Design review: a helical minibinder against a STAS/SEC14 domain-containing protein from Polyangium

The target was a STAS/SEC14 domain-containing protein from Polyangium, and the sequence used may be one domain of it.

Target sequence: MLPSPSGESHVVTRDPDLLIGHFIGHISVDDMQRILDIQRNFSAGKPGIFLLVNVERLENITPEARRLASEGAGERGAGVPILGVALVGARFHARILGAMVVRAARILHGGPPFDVRFFDTDAAALAWIDKLRSAS

The binder was a 65-residue minibinder that met the target with two helices.

Starting design: DEIVERIRRVLAEALEEAREIKERFRREAERASEEERERIRRRFRTRMFMVLLMVFLSIAAILRN

Backbone model:
């Protein structure tokens, strides 16, 4: 494991189309805004992006930060197709909850709008993203 | 207990947001042409899924071991 340089959330971009975020500690609305701004800038002019979101050290997301993320997801002016989301580090009870999230999405609006999968490690998530990318 | 209450609060906040998103979708769809409605529905679907995903991440953080 590459040591995390700090206890702060951070985002790394990998050309051409991969954004890797580590959510660490308490995510405020300001933290989320900063992360979404990086995503917007990286996504500009691209046909789609993949997201890897590591939540291994995530402690909390404030209600305001959650709203900011959901509000931005559907915005036409900001929207780049999300081709897949890999969620890393959500273990134990989270796998059950992840299955419930997929089921709820199916009930409410016909399924997830993009591929979502759960992994124990960044490496496994990256391998999956490479497979999704191989169609082109 | 305290963990259950935290989860309940996250779910309550998400339900409130979901209601607001549904109402906005209803208003936008009423004003939209048939051609615009598909785009509006797709945007609504993505926003609703992100609400669910944020709930999942928050609950995963509460249950972290």
């Amino acid at each position: 494991m590459l040591p995390s340089p700090s206890g702060e959330s951070h985002v790394v971009t990998r050309d051409p189309d991969l954004l890797i975020g580590h959510f660490i500690g308490h995510i405020s609305v300001d933290d989320m805004q900063r992360i979404l701004d990086i995503q917007r800038n990286f996504s500009a002019g691209k046909p789609g992006i993949f997201l890897l979101v590591n939540v291994e050290r995530l402690e909390n997301i404030t209600p305001e930060a959650r709203r900011l993320a959901s509000e931005g997801a559907g915005e036409r002016g900001a929207g780049v197709p999300i081709l897949g989301v890999a969620l890393v580090g959500a273990r134990f009870h989270a796998r059950i909850l992840g299955a419930m999230v997929v089921r709820a999405a199916r009930i409410l609006h016909g399924g997830p709008p993009f591929d979502v999968r759960f992994f124990d490690t960044d490496a496994a998530a990256l391998a999956w993203i490479d497979k999704l990318r191989s169609a082109s | 207990d305290e963990i259950v209450e935290r989860i309940r609060r996250v779910l309550a906040e998400a339900l409130e947001e979901a209601r607001e998103i549904k109402e906005r979708f209803r208003r936008e769809a009423e004003r939209a042409s048939e051609e615009e409605r598909e785009r509006i529905r797709r945007r609504f679907r993505t926003r609703m899924f992100m609400v669910l995903l944020m709930v999942f991440l928050s609950i995963a953080a509460i249950l972290r071991n």

Everything below, structures and outcomes alike, was computed: the complexes were predicted and then scored at the interface, and nothing was measured in a laboratory.

In the starting model, helix 1 of the binder laid a row of acids along a basic stretch of the target. Glu13 paired with target Arg66, Glu20 paired with target Arg67, and Glu17 touched Arg67 and hydrogen-bonded to Ser70. Helix 2 supplied most of the nonpolar surface. Its Phe49 sat among target Ala105, Pro112, Pro113, Phe114 and Val116, while Phe56 sat among Ala94, Leu97, Gly98 and Phe118. Met50 and Met54 covered the target helix around Arg66 to Ala73. Arg45 hydrogen-bonded to the target backbone at His109, Gly111 and Pro112, and near the end of the helix Arg64 paired with target Glu59. This design was the first baseline.

One variant combined R39D and L57N, both on helix 2. Its predicted binding was weaker than the baseline's, so neither mutation was kept. Arg39 had no steady target contact, and neither did Asp39. Leu57 had rested on target Ile61, whereas Asn57 made only slight contact with Phe23, Val55, Leu58, Ile61 and Leu87. A polar amide probably suited this largely nonpolar patch less well, though the pair was not separated. A new salt bridge from binder Glu28 to target Arg76 did not make up the difference.

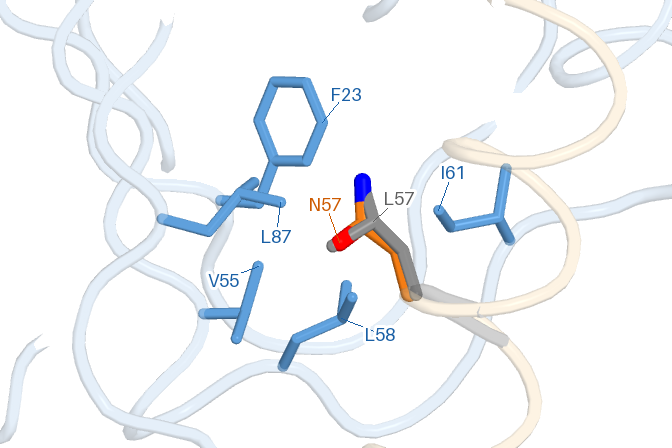
L57N, with the old side chain in gray, the new one in orange and target residues Phe23, Val55, Leu58, Ile61 and Leu87 in blue. Dashes in these pictures mark polar contacts in a single prediction; a bond that most other predictions lack is treated as absent in the text.

F49W and L57E, also on helix 2, were tried together. This variant scored below the baseline, which stayed in place. Trp49 still lay against target Ala105, Pro112 and Pro113 and added Val102, Arg106 and Gly111, but it gave up Phe114 and Val116. Binder Leu53 moved onto those two residues. Glu57 lay against Phe23 and Val55, a poor setting for a charge, which may have contributed. Arg45 also lost its contacts with His109, and the two mutations cannot be judged apart.

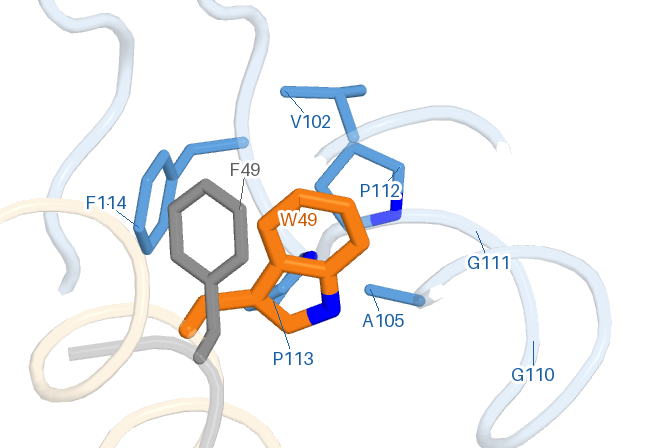
F49W, shown with target residues Val102, Ala105, Gly110, Gly111, Pro112, Pro113 and Phe114.

R39E was tested alone. It scored level with the baseline and was not carried forward. Neither the arginine nor the glutamate had a steady target contact, which probably explains why reversing the charge mattered so little. Small shifts appeared elsewhere: Phe49 gained target Val101, Phe56 lost Ala94, and Arg45 lost its hydrogen bonds to the backbone of His109 and Gly111.

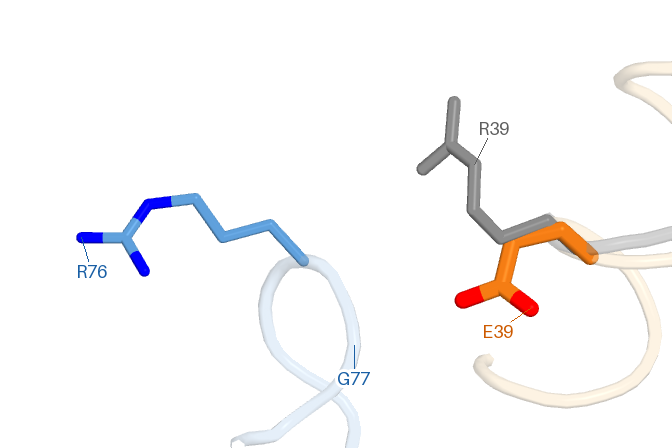
R39E, shown with target residues Arg76 and Gly77.

L57I, another single mutation, also left the predicted score about where it was, and the baseline did not change. Leu57 had rested on target Ile61; Ile57 rested on Leu87 instead. Both side chains are nonpolar and similar in size, so the patch probably accepted either. Arg47 gained a hydrogen bond to the backbone of Ser70, while Arg45 lost the one to Gly111.

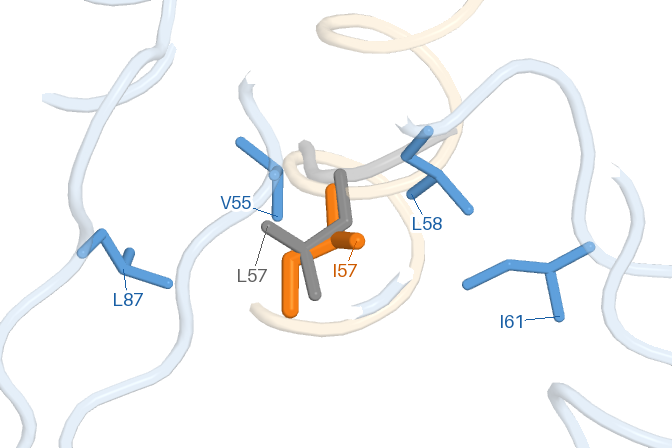
L57I, shown with target residues Val55, Leu58, Ile61 and Leu87.

The next variant paired L53M with A61L on helix 2. Predicted binding was far weaker, and the baseline stood. Leu53 had only grazed target Leu87, and Met53 grazed Leu87 and Val116. Leu61 kept Ala61's contacts with Leu58 and Glu59 and added Asn60, so the larger side chain did find more surface. Meanwhile, Val10 came away from Arg66, and Arg45 lost its hydrogen bonds to the backbone of His109 and Gly111. These losses do not account for so large a drop, nor do they show which mutation caused it.

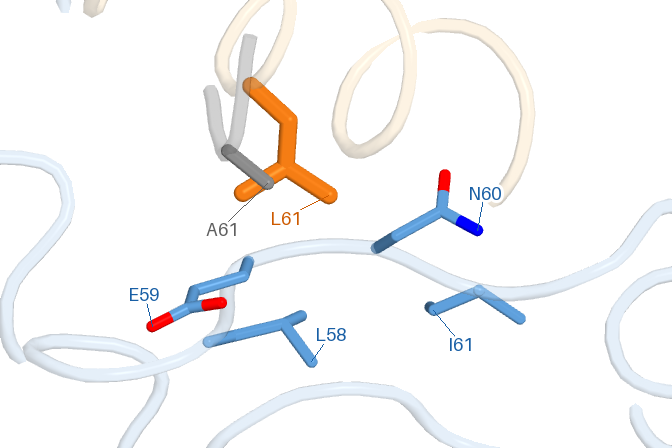
A61L, shown with target residues Leu58, Glu59, Asn60 and Ile61.

R45E and L63S came next as a pair. The variant scored below the baseline and was set aside. Arg45 had hydrogen-bonded to the backbone of His109, Gly111 and Pro112 and lain against His109; Glu45 had no steady contact. Leu63 had rested on target His93, while Ser63 only brushed Arg91 and Ala94. Losing the arginine's hydrogen bonds was a likely part of the cost, but the serine's share is unknown. Phe49 also lost Ala105 and Pro113.

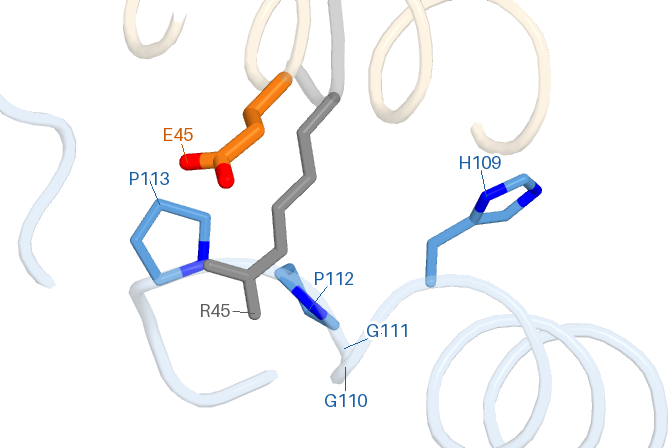
R45E, shown with target residues His109, Gly110, Gly111, Pro112 and Pro113.

E16I on helix 1 was combined with M54V on helix 2. The result was a much weaker prediction, and the baseline was retained. Glu16 had made slight contact with target Arg67, and Ile16 made none. Val54 still touched Arg66 and Ala69, as Met54 had. Around them, Glu13 lost Pro63, Thr46 lost Ala73 and Met50 lost Ser70. The contact changes were modest and do not explain the size of the fall.

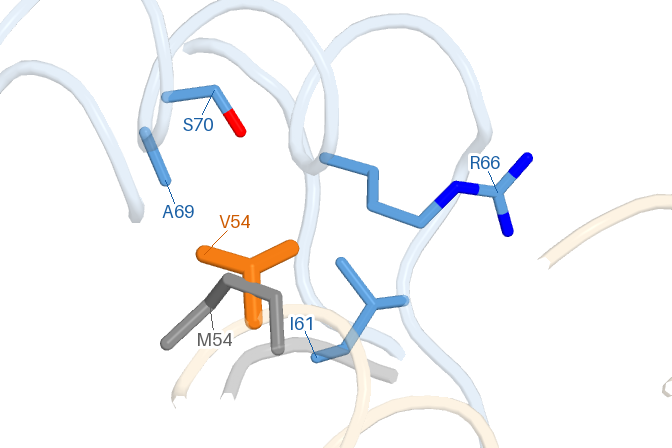
M54V, shown with target residues Ile61, Arg66, Ala69 and Ser70.

S58W and L63N were then introduced together on helix 2. This variant scored below the baseline, which remained unchanged. Ser58 had hydrogen-bonded to target Arg66; Trp58 lay against that arginine instead. Asn63 only brushed Arg91, where Leu63 had rested on His93. On helix 1, Glu13 lost both Pro63 and its salt bridge with Arg66, and Glu17 lost Arg67. The bulky tryptophan may have disturbed that acidic row, although the second mutation leaves this uncertain.

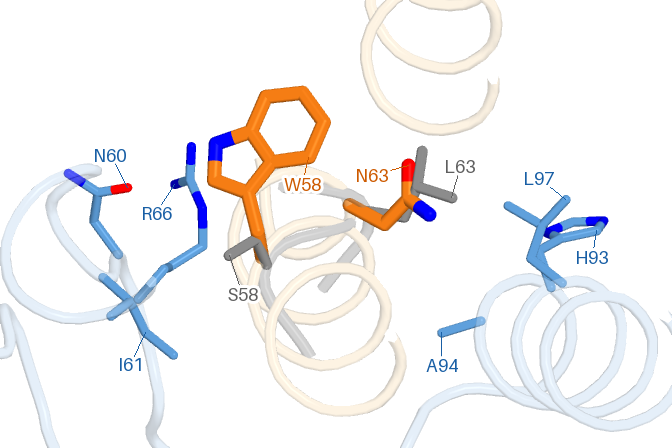
S58W and L63N, shown with target residues Asn60, Ile61, Arg66, His93, Ala94 and Leu97.

S58T was made alone. It scored above the baseline and became the new one. Thr58 lost the serine's hydrogen bond to Arg66 and kept only slight contact with Asn60, Ile61 and Arg66. The visible gains were at binder Arg64, which now hydrogen-bonded to the backbone of Val55 and Gly89 and lay against Glu56. Those added contacts may explain the improvement better than anything the threonine itself touched.

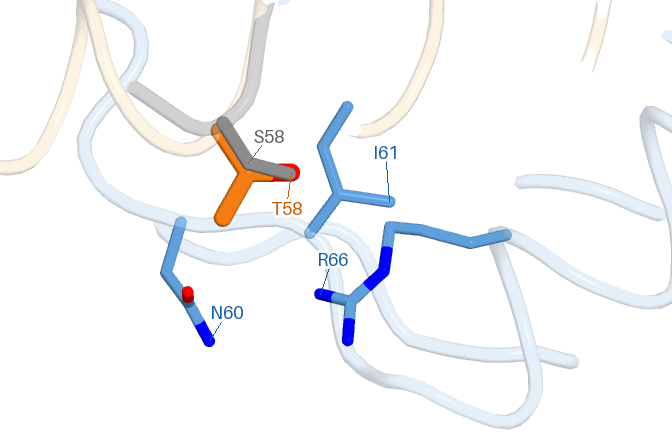
S58T, shown with target residues Asn60, Ile61 and Arg66.

On this new baseline, V10E on helix 1 was paired with M54V on helix 2. Predicted binding was far weaker, so the baseline kept Val10 and Met54. Glu10 formed a salt bridge with target Arg66, where Val10 had only rested on it. Val54 again touched Arg66 and Ala69. However, Glu13 lost Pro63, Glu17 lost its contact with Arg67, and Glu20 lost its salt bridge with Arg67. One new charge pair evidently did not offset the rest, but the contacts do not assign the blame.

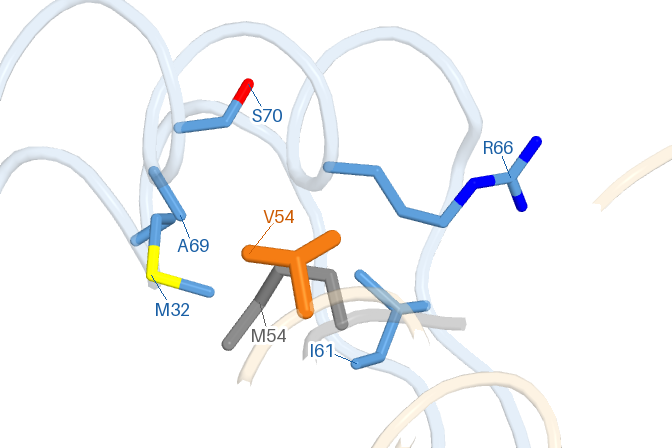
M54V in the variant that also carried V10E, shown with target residues Met32, Ile61, Arg66, Ala69 and Ser70.

R6I, near the start of helix 1, was tested by itself. It scored far below the baseline and was dropped. Arg6 had made slight contact with target Glu59, its opposite in charge, and Ile6 made no steady contact. Phe49 lost Ala105 and Pro113, and Arg64 lost its hydrogen bond to the backbone of Val55. Losing a favorable charge near Glu59 may have hurt, but so slight a contact does not explain so large an effect.

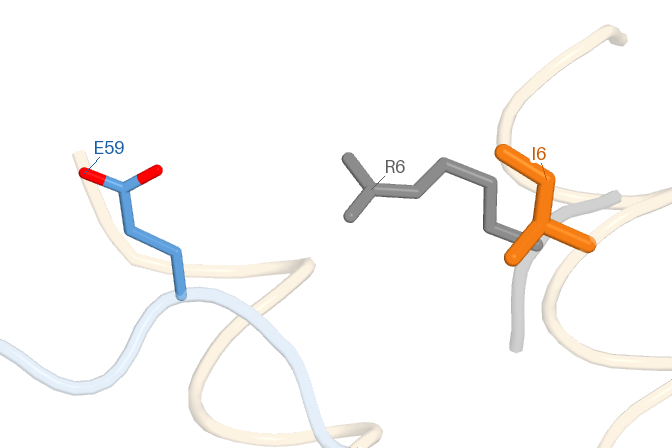
R6I, shown with target residue Glu59.

E17Q on helix 1 and R45H on helix 2 were combined. The variant's predicted binding was weaker, and the baseline held. Gln17 still touched target Arg67 but lost the hydrogen bond to Ser70. Arg45 had hydrogen-bonded to the backbone of His109, Gly110 and Gly111, while His45 made only slight contact with His109. The shorter histidine probably could not replace those bonds. Arg47 gained a salt bridge with Glu75 and contacts at Ala73, without restoring the score.

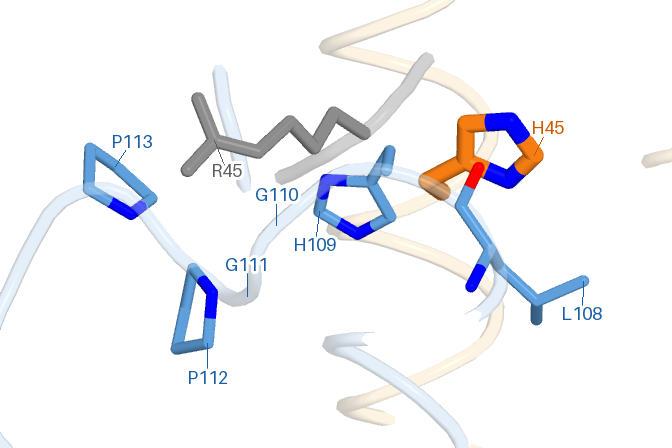
R45H, shown with target residues Leu108, His109, Gly110, Gly111, Pro112 and Pro113.

R6M and E17D, both on helix 1, formed another pair. It scored below the baseline and was not kept. Met6 lost Arg6's slight contact with Glu59. Asp17 only grazed Arg67 and no longer hydrogen-bonded to Ser70; its shorter side chain is a plausible reason. Glu20 lost its salt bridge with Arg67, and Arg45 lost its hydrogen bond to the backbone of His109. The backbone of binder Val51 gained a hydrogen bond to Ser70, but the two mutations' effects remained mixed.

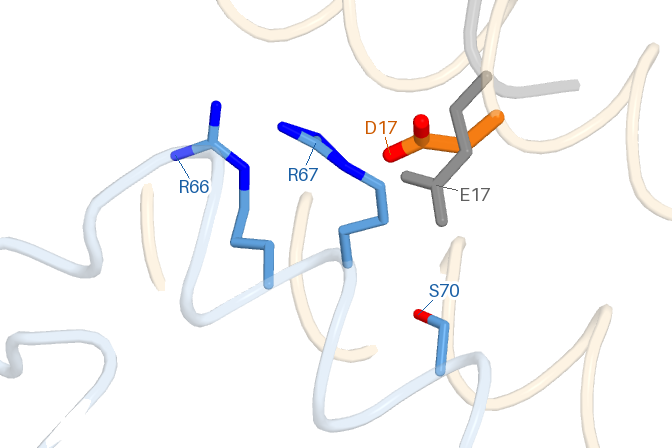
E17D, shown with target residues Arg66, Arg67 and Ser70.

E17L on helix 1 was joined with F44Q on helix 2. This variant scored about the same as the baseline, which was left as it was. Leu17 lost the hydrogen bond to Ser70 but lay against both Arg67 and Glu71, and that broader contact may have compensated. Phe44 had only brushed His109, and Gln44 had no steady contact. Arg47 gained a hydrogen bond to the backbone of Glu71, while Arg64 lost its contacts with Glu56 and Gly89.

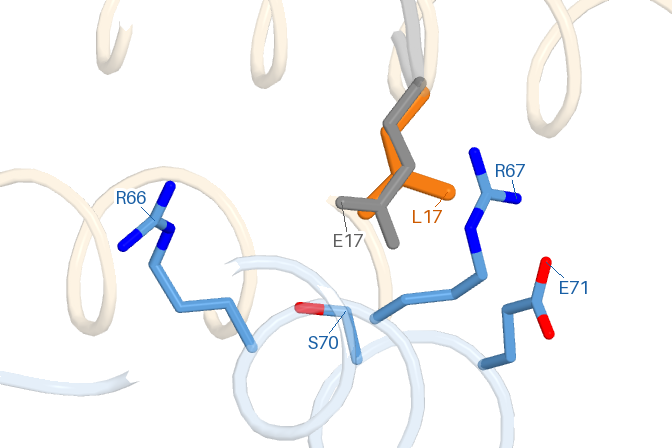
E17L, shown with target residues Arg66, Arg67, Ser70 and Glu71.

L53I on helix 2 and N65Q at the C-terminal end were made together. The variant scored above the baseline and replaced it. Leu53 had grazed Leu87 and Val101, whereas Ile53 had no steady contact. Asn65 had touched nothing steadily; Gln65, one carbon longer, hydrogen-bonded to the backbone of target Glu59. That new bond is a reasonable partial explanation, but the isoleucine's contribution was not isolated. Leu52 also gained Val101, and Leu57 gained Val55.

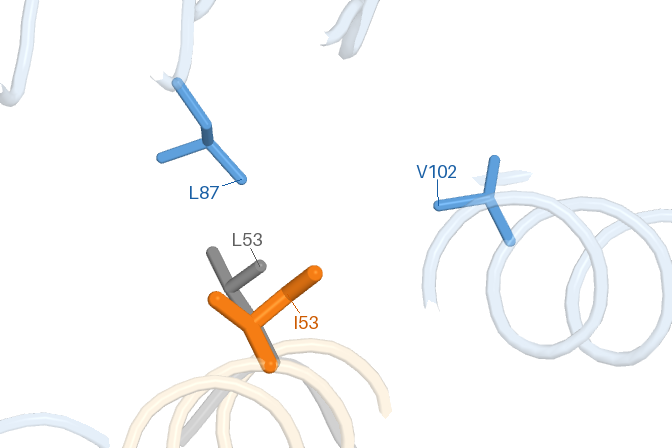
L53I, shown with target residues Leu87 and Val102.

M50E and F56I were placed together on helix 2. Predicted binding was far weaker, and the baseline was kept. Met50 had covered target Ala69, Ser70 and Ala73, and Phe56 had filled the site formed by Ala94, Leu97, Gly98 and Phe118. The variant's placement on the target was too uncertain for its new contacts to be read. Putting a charge in place of Met50 and shrinking Phe56 both plausibly weakened the nonpolar interface, but their effects cannot be divided.

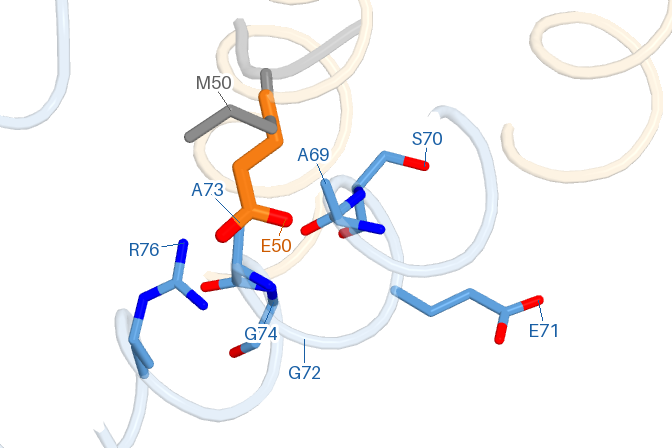
M50E, with the variant laid onto the earlier design's pose and target residues Ala69, Ser70, Glu71, Gly72, Ala73, Gly74 and Arg76 shown.

The best design overall was therefore the baseline carrying S58T, L53I and N65Q, which scored above the starting design and had a confidently predicted interface.

Final design: DEIVERIRRVLAEALEEAREIKERFRREAERASEEERERIRRRFRTRMFMVLIMVFLTIAAILRQ

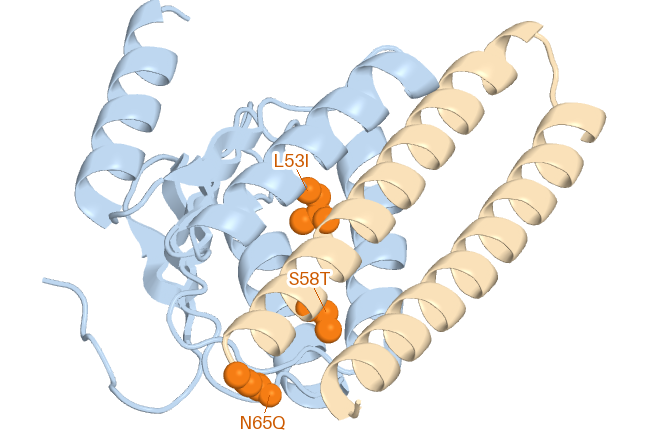
The whole final complex, with the target in pale blue, the binder in pale orange and the side chains that differ from the start as orange spheres.

Taken together, the predictions favored a binder that gave this target a nonpolar helix flanked by well-placed charges. Phe49 and Phe56 carried the nonpolar contacts at Ala105 to Val116 and at Ala94 to Phe118; the substitutions tried there came only in losing pairs, so keeping both aromatics is the cautious choice. Met50 and Met54 served the Arg66 to Ala73 stretch. A charge at position 50 is best avoided, and valine at 54 appeared in two much weaker pairs. Position 57 favored a nonpolar side chain: isoleucine held level, while asparagine and glutamate appeared in weaker pairs.

Arg45 is worth keeping for its hydrogen bonds to the target backbone near His109, since neither glutamate nor histidine reproduced them. Acids at 13 and 20 matched target Arg66 and Arg67, but position 17 was less strict, because leucine there held level alongside F44Q. Arg6 also deserves to stay, although its slight contact does not explain why. Threonine suited position 58, and glutamine at 65 came with a gain shared with L53I. Position 39 tolerated a reversed charge, so it offered little leverage. More contact alone was a poor guide: added bulk at 61 and a new salt bridge at 10 both appeared in much weaker variants.